Side-chain replacements in a nanobody against a zinc ribbon protein

Target, a putative zinc ribbon domain-containing protein from Bacillota (possibly one domain of it): MKICQSCGMGIEQDEQKGTNVDATLSEEYCIFCFKDGAFTNDLTIDQYVEIGLDYSPEYQAAGTEEEKTRIKVQARTYLATLKRWK

Starting nanobody, 126 residues: QVQLVESGGGLVQPGGSLRLSCAASGSLSIFSTMGWYRQAPGKQRELVAHISFFGTTKYADSVKGRFTISRDNAKNTVYLQMNSLKPEDTAVYYCNEEGVDLGGPKGGDIIIFDSWGQGTQVTVSS

Backbone model:
Amino acid sequence: MKICQSCGMGIEQDEQKGTNVDATLSEEYCIFCFKDGAFTNDLTIDQYVEIGLDYSPEYQAAGTEEEKTRIKVQARTYLATLKRWK
Amino acid sequence: QVQLVESGGGLVQPGGSLRLSCAASGSLSIFSTMGWYRQAPGKQRELVAHISFFGTTKYADSVKGRFTISRDNAKNTVYLQMNSLKPEDTAVYYCNEEGVDLGGPKGGDIIIFDSWGQGTQVTVSS
């Protein structure tokens, strides 16, 4: 299954794919992450995780610092497997 | 915007099983949570189960051991397997997704969402 190499979203359908500078569809990045040949943000992986976690219902509901840390490590570890973040 | 489409509801006898599906049209980030809520006539909507992108689950006490939530990230679909159904499980079941998408269609905007499906009726009756 083809996934966005920035956020992990599935991109099997053309409607899910981002765009290259020449307006052709990206086969590596989704429409939310990649437009006109560039990422839609210039965050580092750590910044990406911190911003995303501020809005994560799982993270916000975590009852201990140990649980919060586990969620953060899990998210960062997953992202680090994707091409954008290597 | 994310659209959620529920399916799999219906009429079933007590002790029976149903499997609900919720397909999301706009894929969501790893920071989202999907789940199922239900609302019986004259009652408030209540959480049934939710699951994170990475598979962490929570269940209402009333369904533990009988219902199983699962997620297929490749299909952006969440499932609720409902076994040992009881008349008190009769309700409209709603799919919900909460979370954030970083890098919205306007170049880097943060998209915060709390999306609901239209609901699917589950009726448990002899």

The site is largely helical. Nanobody CDR1 lies against target Tyr48, Gly52, Leu53, Tyr78 and Leu79, while CDR2 meets target Glu58, Gln74, Ala75 and Tyr78. CDR3 covers target Ile51, Tyr55 and Pro57 and reaches Phe32 in a loop. Numbering is sequential along each chain, not by an antibody scheme.

All structures and effects here come from modelling, and none has been checked by experiment. Each candidate makes replacements in the best nanobody so far, the incumbent, and is compared with it.

1. Gly103Ser + Gly107Val. In CDR3, Gly103 grazes target Phe32 and Thr40, and Gly107 has no steady partner. Predicted binding is essentially unchanged, so the starting design stays. Ser103 rests on target Phe32 and Val107 touches nothing consistently. Small contacts gained and lost elsewhere may cancel out.

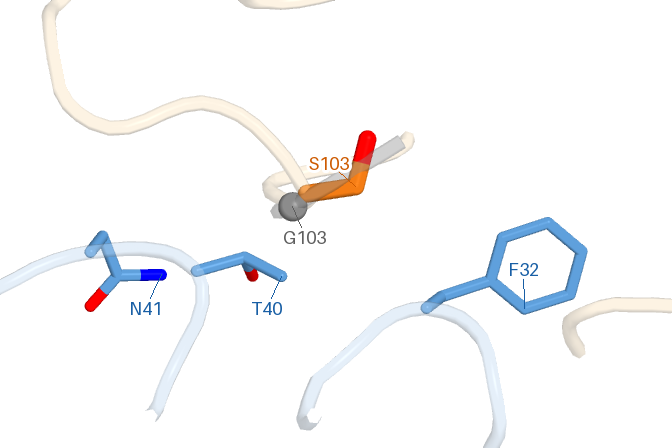
Gly103Ser beside target Phe32, Thr40 and Asn41, with the old side chain gray, the new one orange and target residues blue. Throughout, dashed lines are the polar contacts of just the one model drawn; the discussion ignores those that don't recur across predictions.

2. Phe31His + Glu98Leu. Phe31 in CDR1 sits against target Tyr48, Gly52, Leu53 and Ser56, while Glu98 in CDR3 touches target Pro57. This candidate is expected to be a weaker binder and is dropped. Leu98 still meets the proline, but His31 keeps only target Gly52. A smaller, more polar ring probably fills this mostly nonpolar patch less well.

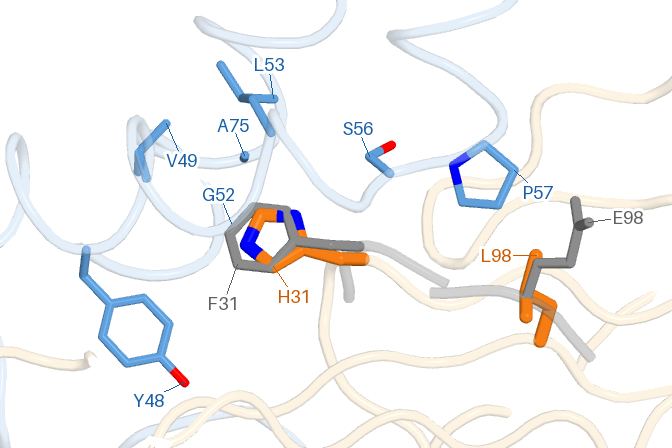
Phe31His + Glu98Leu with target Tyr48, Gly52, Leu53, Ser56 and Pro57.

3. Ser27Leu + Ser52Arg. Ser27 in CDR1 touches target Met9, and Ser52 in CDR2 hydrogen-bonds to target Glu58. The result is a predicted loss. Leu27 adds contact with target Phe32. Arg52 bonds to target Ser56 instead of pairing with the glutamate, and nanobody Thr56 also loses its bond to that glutamate. The long arginine may disrupt an arrangement that suits short polar groups.

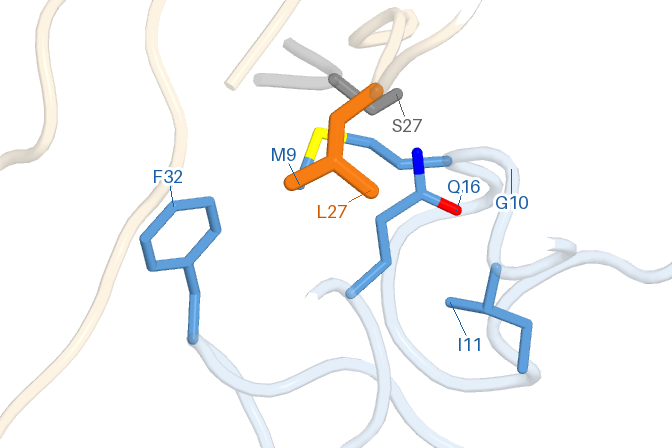
Ser27Leu with target Met9, Gly10, Gln16 and Phe32.

4. Asp101Ile + Gly104Ser. Both lie in CDR3, where Asp101 rests on target Phe32 and Gly104 only brushes target Phe32 and Thr40. A large predicted gain makes this the incumbent. Ile101 gives the aromatic ring a hydrocarbon neighbor in place of a charge, Ser104 forms a backbone-to-backbone hydrogen bond with the same residue, and nanobody Pro105 now meets target Ile31. Better packing and a steadier loop could both contribute, though their shares cannot be separated.

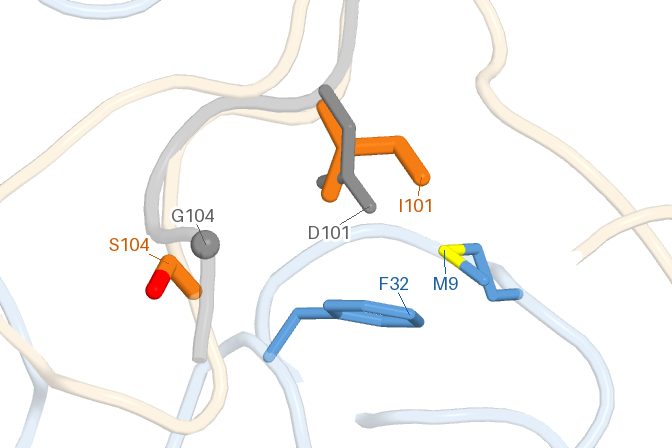
Asp101Ile + Gly104Ser with target Met9 and Phe32.

5. Ser27Gln + Ile110Gly. Ser27 touches target Met9, and Ile110 in CDR3 lies against target Tyr55. Binding is expected to weaken, so the incumbent holds. Gln27 keeps the methionine contact, but Gly110 has no side chain to offer the tyrosine, and nanobody Gly108 loses a backbone bond to target Thr40. Lost packing and a looser CDR3 are the likely costs.

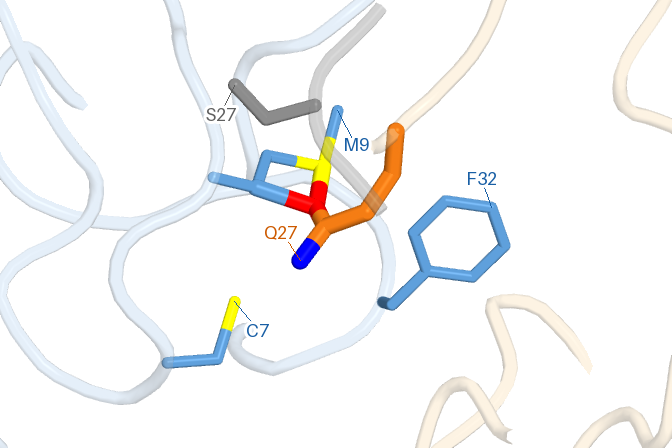
Ser27Gln with target Cys7, Met9 and Phe32, the old binder overlaid on the new pose.

6. Ser29Leu + Ile30Leu + Thr56Asn + Glu98Lys. In CDR1, Ser29 has no steady contact and Ile30 touches target Tyr78 and Leu79. Thr56 in CDR2 bonds to target Glu58, and Glu98 meets target Pro57. Together they bring a predicted gain, and all are carried forward. Leu29 reaches target Met9, Leu30 keeps only target Leu79, and Lys98 stays on the proline. Asn56 bonds to both target Glu58 and Gln74, a bridge that suits its amide. Nanobody Ser27 also bonds to the backbone of target Gly10. No single replacement can take the credit.

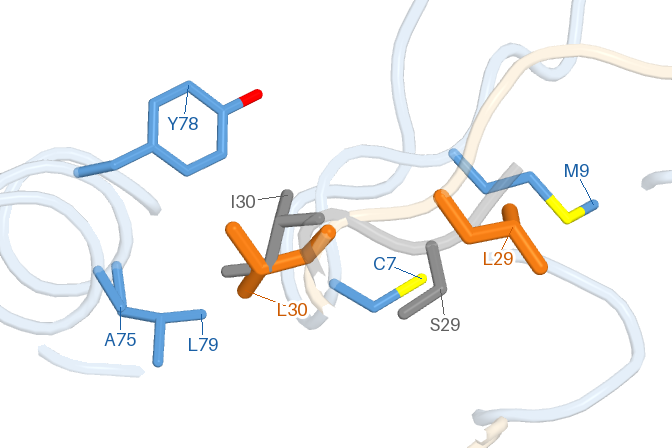
Ile30Leu + Ser29Leu with target Cys7, Met9, Ala75, Tyr78 and Leu79.

7. Leu30Val + Phe31Asp + Ser52Leu + Gly99Pro. Leu30 touches target Leu79, Phe31 covers target Tyr48, Gly52 and Leu53, and Ser52 bonds to target Glu58. Gly99 in CDR3 skims target Tyr55 and Pro57. The predicted loss is large, and the model finds no reliable way to place this nanobody. With no contacts to inspect, any explanation is tentative, but putting a charge on the nonpolar patch and removing a hydrogen-bonding hydroxyl are both plausible causes.

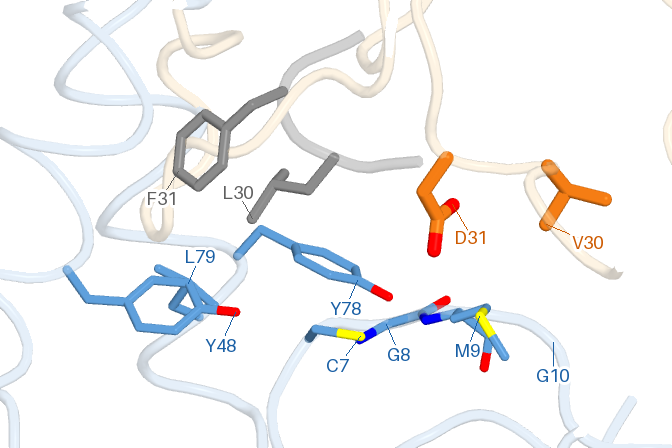
Phe31Asp + Leu30Val overlaid on the earlier design's pose, with target Met9, Tyr48, Tyr78 and Leu79.

8. Phe53Asp + Ile111Thr. Phe53 in CDR2 leans on target Tyr78, and Ile111 in CDR3 on target Phe32. The pair is expected to give a weaker binder and is not kept. Thr111 still touches its partner, whereas Asp53 has no lasting contact. Both replacements put polar groups in place of nonpolar ones, and losing the ring-to-ring contact probably matters most.

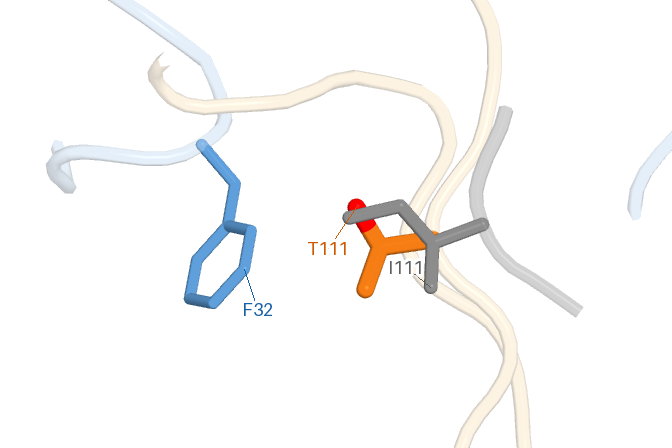
Ile111Thr beside target Phe32.

9. Ser52Tyr + Leu102Val. Ser52 bonds to target Glu58, and Leu102 in CDR3 sits against target Tyr48 and Ile51. Predicted binding falls sharply. Val102 keeps both neighbors, while Tyr52 lies on target Pro57 and Glu58 without the hydrogen bond. The whole pose shifts, and nanobody Asn56 loses its bond to target Gln74. The bulky ring may be pushing CDR2 out of place, although the shorter valine could also contribute.

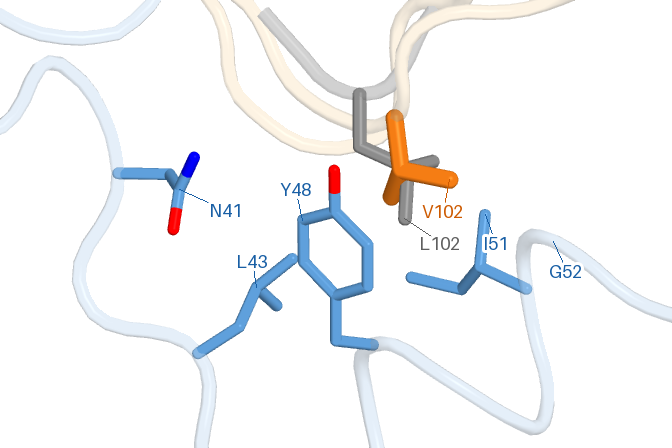
Leu102Val with target Asn41, Tyr48, Ile51 and Gly52.

10. Asn56Asp + Ile110Val. Asn56 bridges target Glu58 and Gln74, and Ile110 touches target Tyr55. This is expected to be a much weaker binder. Val110 retains the tyrosine. Asp56 forms a salt bridge with target Arg70 but gives up both earlier bonds, and nanobody Ser52 loses its bond to target Glu58 too. Aspartate lacks the amide's hydrogen-bond donor and probably repels the glutamate, a cost the new salt bridge apparently cannot repay.

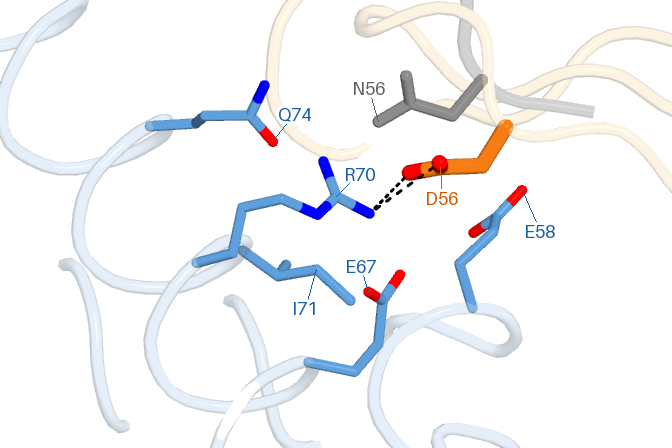
Asn56Asp with target Glu58, Arg70 and Gln74.

11. Leu30Ile + Asn56Ser + Lys98Glu + Ser104Gly. Leu30 meets target Leu79, Asn56 bonds to target Glu58 and Gln74, Lys98 touches target Pro57, and Ser104 pairs with the backbone of target Phe32. A large predicted loss leaves the incumbent in place. Ile30 regains target Tyr78 and Glu98 stays on the proline, but Ser56 holds only the glutamate. Gly104 bonds to target Thr40 instead, and nanobody Pro105 leaves target Ile31. This fits a role for the Asn56 bridge and the Ser104 backbone bond without isolating either.

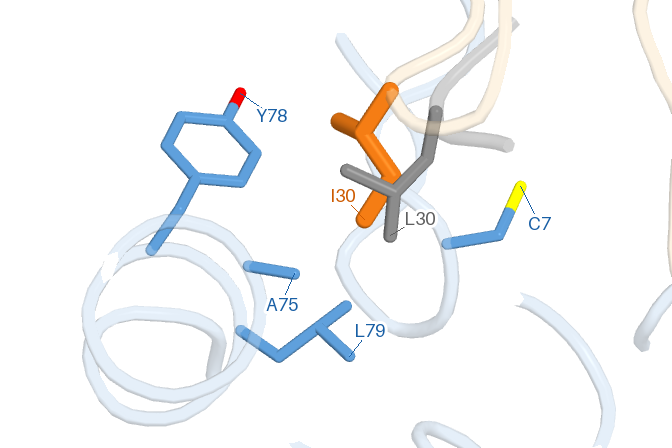
Leu30Ile with target Cys7, Ala75, Tyr78 and Leu79.

12. Ser27Asn + Ile101Tyr. Ser27 bonds to the backbone of target Gly10, and Ile101 rests on target Phe32. Expected binding stays about level, and the incumbent is retained. Asn27 bonds to the backbones of target Gly8 and Gly10, while Tyr101 spans target Met9 and Phe32. Elsewhere, nanobody Phe54 loses target Tyr78 and Leu102 loses target Ile51, which may offset those additions. An aromatic ring seems tolerable at position 101.

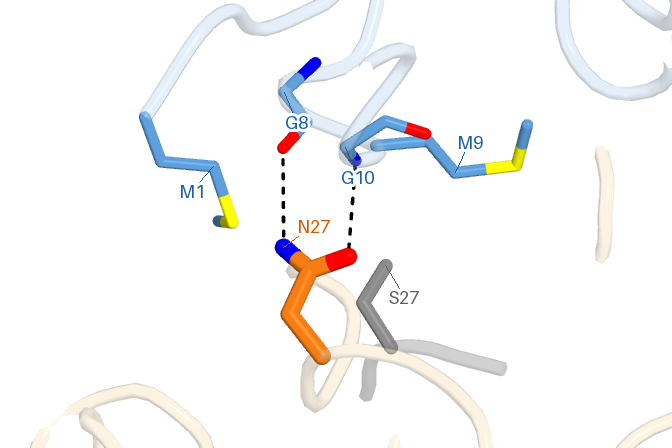
Ser27Asn with target Met1, Gly8, Met9 and Gly10.

13. Leu102Phe + Pro105Ile. Leu102 touches target Tyr48 and Ile51. Further along CDR3, Pro105 lies on target Ile31 and Phe32, with a backbone bond to target Lys35. The outcome is a predicted loss. Phe102 extends to target Leu43 and Gly52, but Ile105 has no steady contact, the Ser104 backbone bond disappears, and nanobody Ile110 leaves target Tyr55. Proline may have been holding the loop in shape, or the larger ring may displace it.

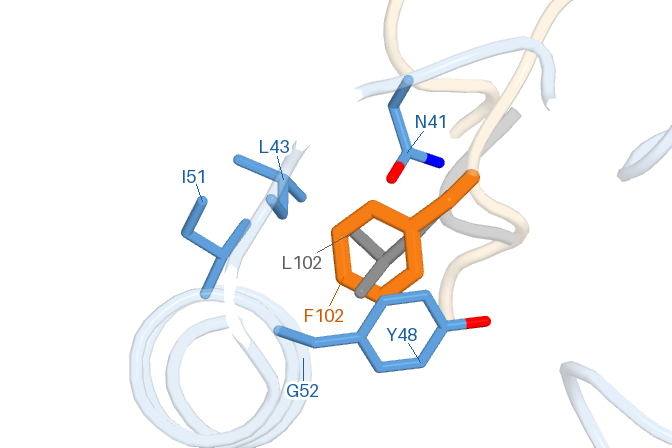
Leu102Phe with target Leu43, Tyr48, Ile51 and Gly52.

14. Leu29Ile + Lys98Ser. Leu29 touches target Met9, and Lys98 touches target Pro57. The candidate is expected to be a stronger binder and becomes the incumbent. Ser98 keeps the proline contact, while Ile29 only skims the methionine. Nanobody Ser27 now meets target Met9 and bonds to target Gln16 instead of Gly10, and Phe31 adds target Val49, but Ser52 loses its bond to target Glu58. These mixed changes do not clearly explain the result.

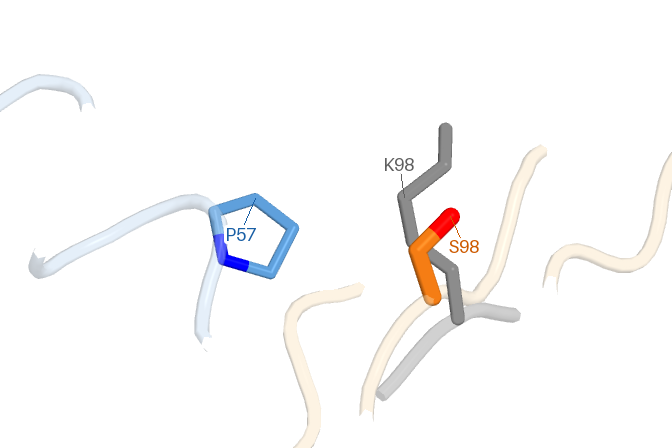
Lys98Ser beside target Pro57.

15. Phe54Pro + Gly107Ser. Phe54 in CDR2 covers target Gln74, Ala75 and Tyr78, whereas Gly107 grazes target Lys35 and Thr40. The model predicts a large loss. Pro54 reaches only the glutamine, and Ser107 has no steady partner. Proline cannot cover the helix as a phenyl ring does and also restricts the backbone, making it the likelier cause.

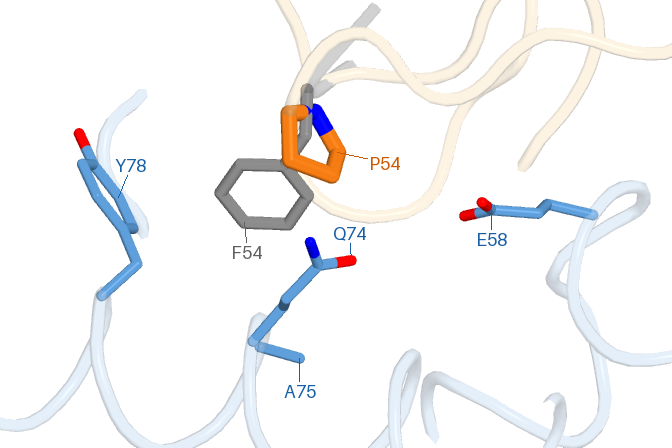
Phe54Pro with target Glu58, Gln74, Ala75 and Tyr78.

16. Gly99Ser + Ile101Arg. Gly99 brushes target Tyr55, and Ile101 sits against target Met9 and Phe32. Binding is expected to be far weaker, so neither is kept. Ser99 makes no steady contact, Arg101 retains only the phenylalanine, and nanobody Thr33 loses a bond to the backbone of target Glu58. As with the original aspartate, a charge probably suits this nonpolar spot poorly, though losing glycine's flexibility may matter too.

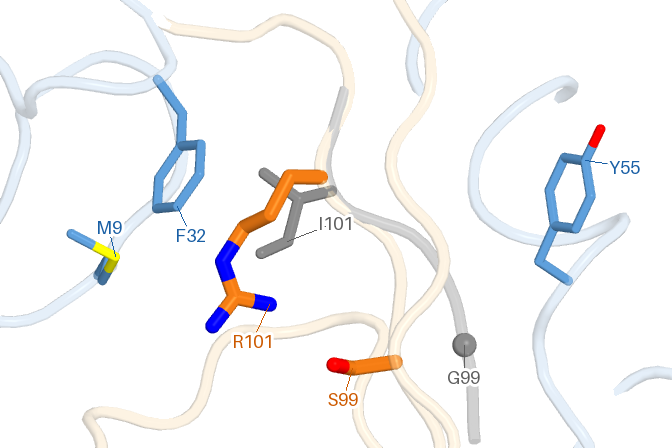
Ile101Arg + Gly99Ser with target Met9, Phe32 and Tyr55.

17. Ser52Lys + Leu102Gln. Ser52 rests against target Glu58. Leu102 nestles among target Tyr48, Ile51 and Gly52, with its backbone bonded to target Asn41. The predicted loss is large, and no dependable pose emerges. Glutamine would put a polar amide on a hydrophobic patch, and lysine may be too long for position 52 despite its complementary charge, but neither idea can be checked against contacts.

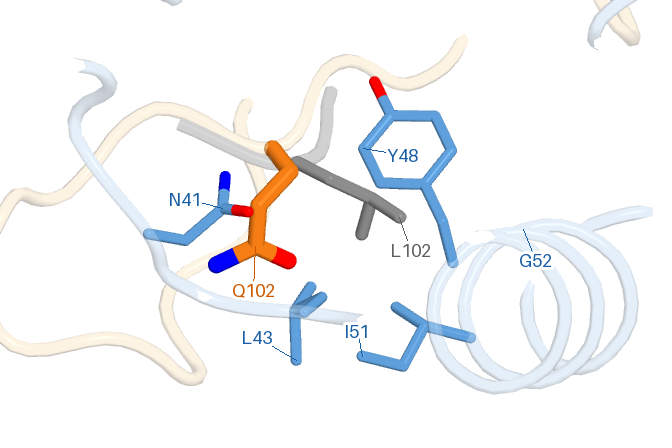
Leu102Gln with target Asn41, Tyr48, Ile51 and Gly52.

The best design overall is candidate 14: QVQLVESGGGLVQPGGSLRLSCAASGSLILFSTMGWYRQAPGKQRELVAHISFFGNTKYADSVKGRFTISRDNAKNTVYLQMNSLKPEDTAVYYCNESGVILGSPKGGDIIIFDSWGQGTQVTVSS

Relative to the start it carries Ser29Ile + Ile30Leu + Thr56Asn + Glu98Ser + Asp101Ile + Gly104Ser. It is expected to be a much stronger binder, and its interface is modelled with confidence.

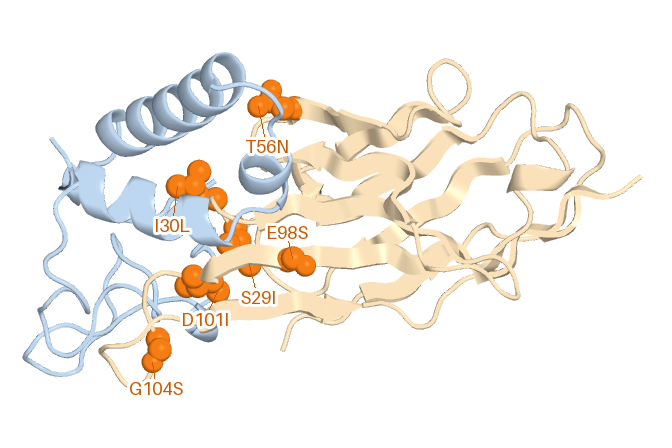
The whole final complex, with the target pale blue, the binder pale orange and side chains that differ from the start shown as orange spheres.

Since replacements always came in groups, preferences at single positions are inferences. The predictions favor broad nonpolar coverage of the target's helices: nanobody Phe31 on target Tyr48, Val49, Gly52 and Leu53, Phe53 and Phe54 around target Tyr78, Leu102 on target Tyr48 and Ile51, and Ile110 and Ile112 on target Tyr55. At target Met9 and Phe32, they favor isoleucine or tyrosine at nanobody position 101, with Ser104 and Pro105 holding CDR3 against the target loop. Near target Glu58, they favor a small serine at nanobody position 52 and an asparagine at 56 that also reaches target Gln74.

They argue against charges at nanobody positions 31, 53 and 101, an acid at 56, anything bulky at 52, and stripping the ring from 54 or the side chain from 110. Added contacts, even a salt bridge, bring no predicted benefit in these candidates when existing packing and hydrogen bonds are lost along the way.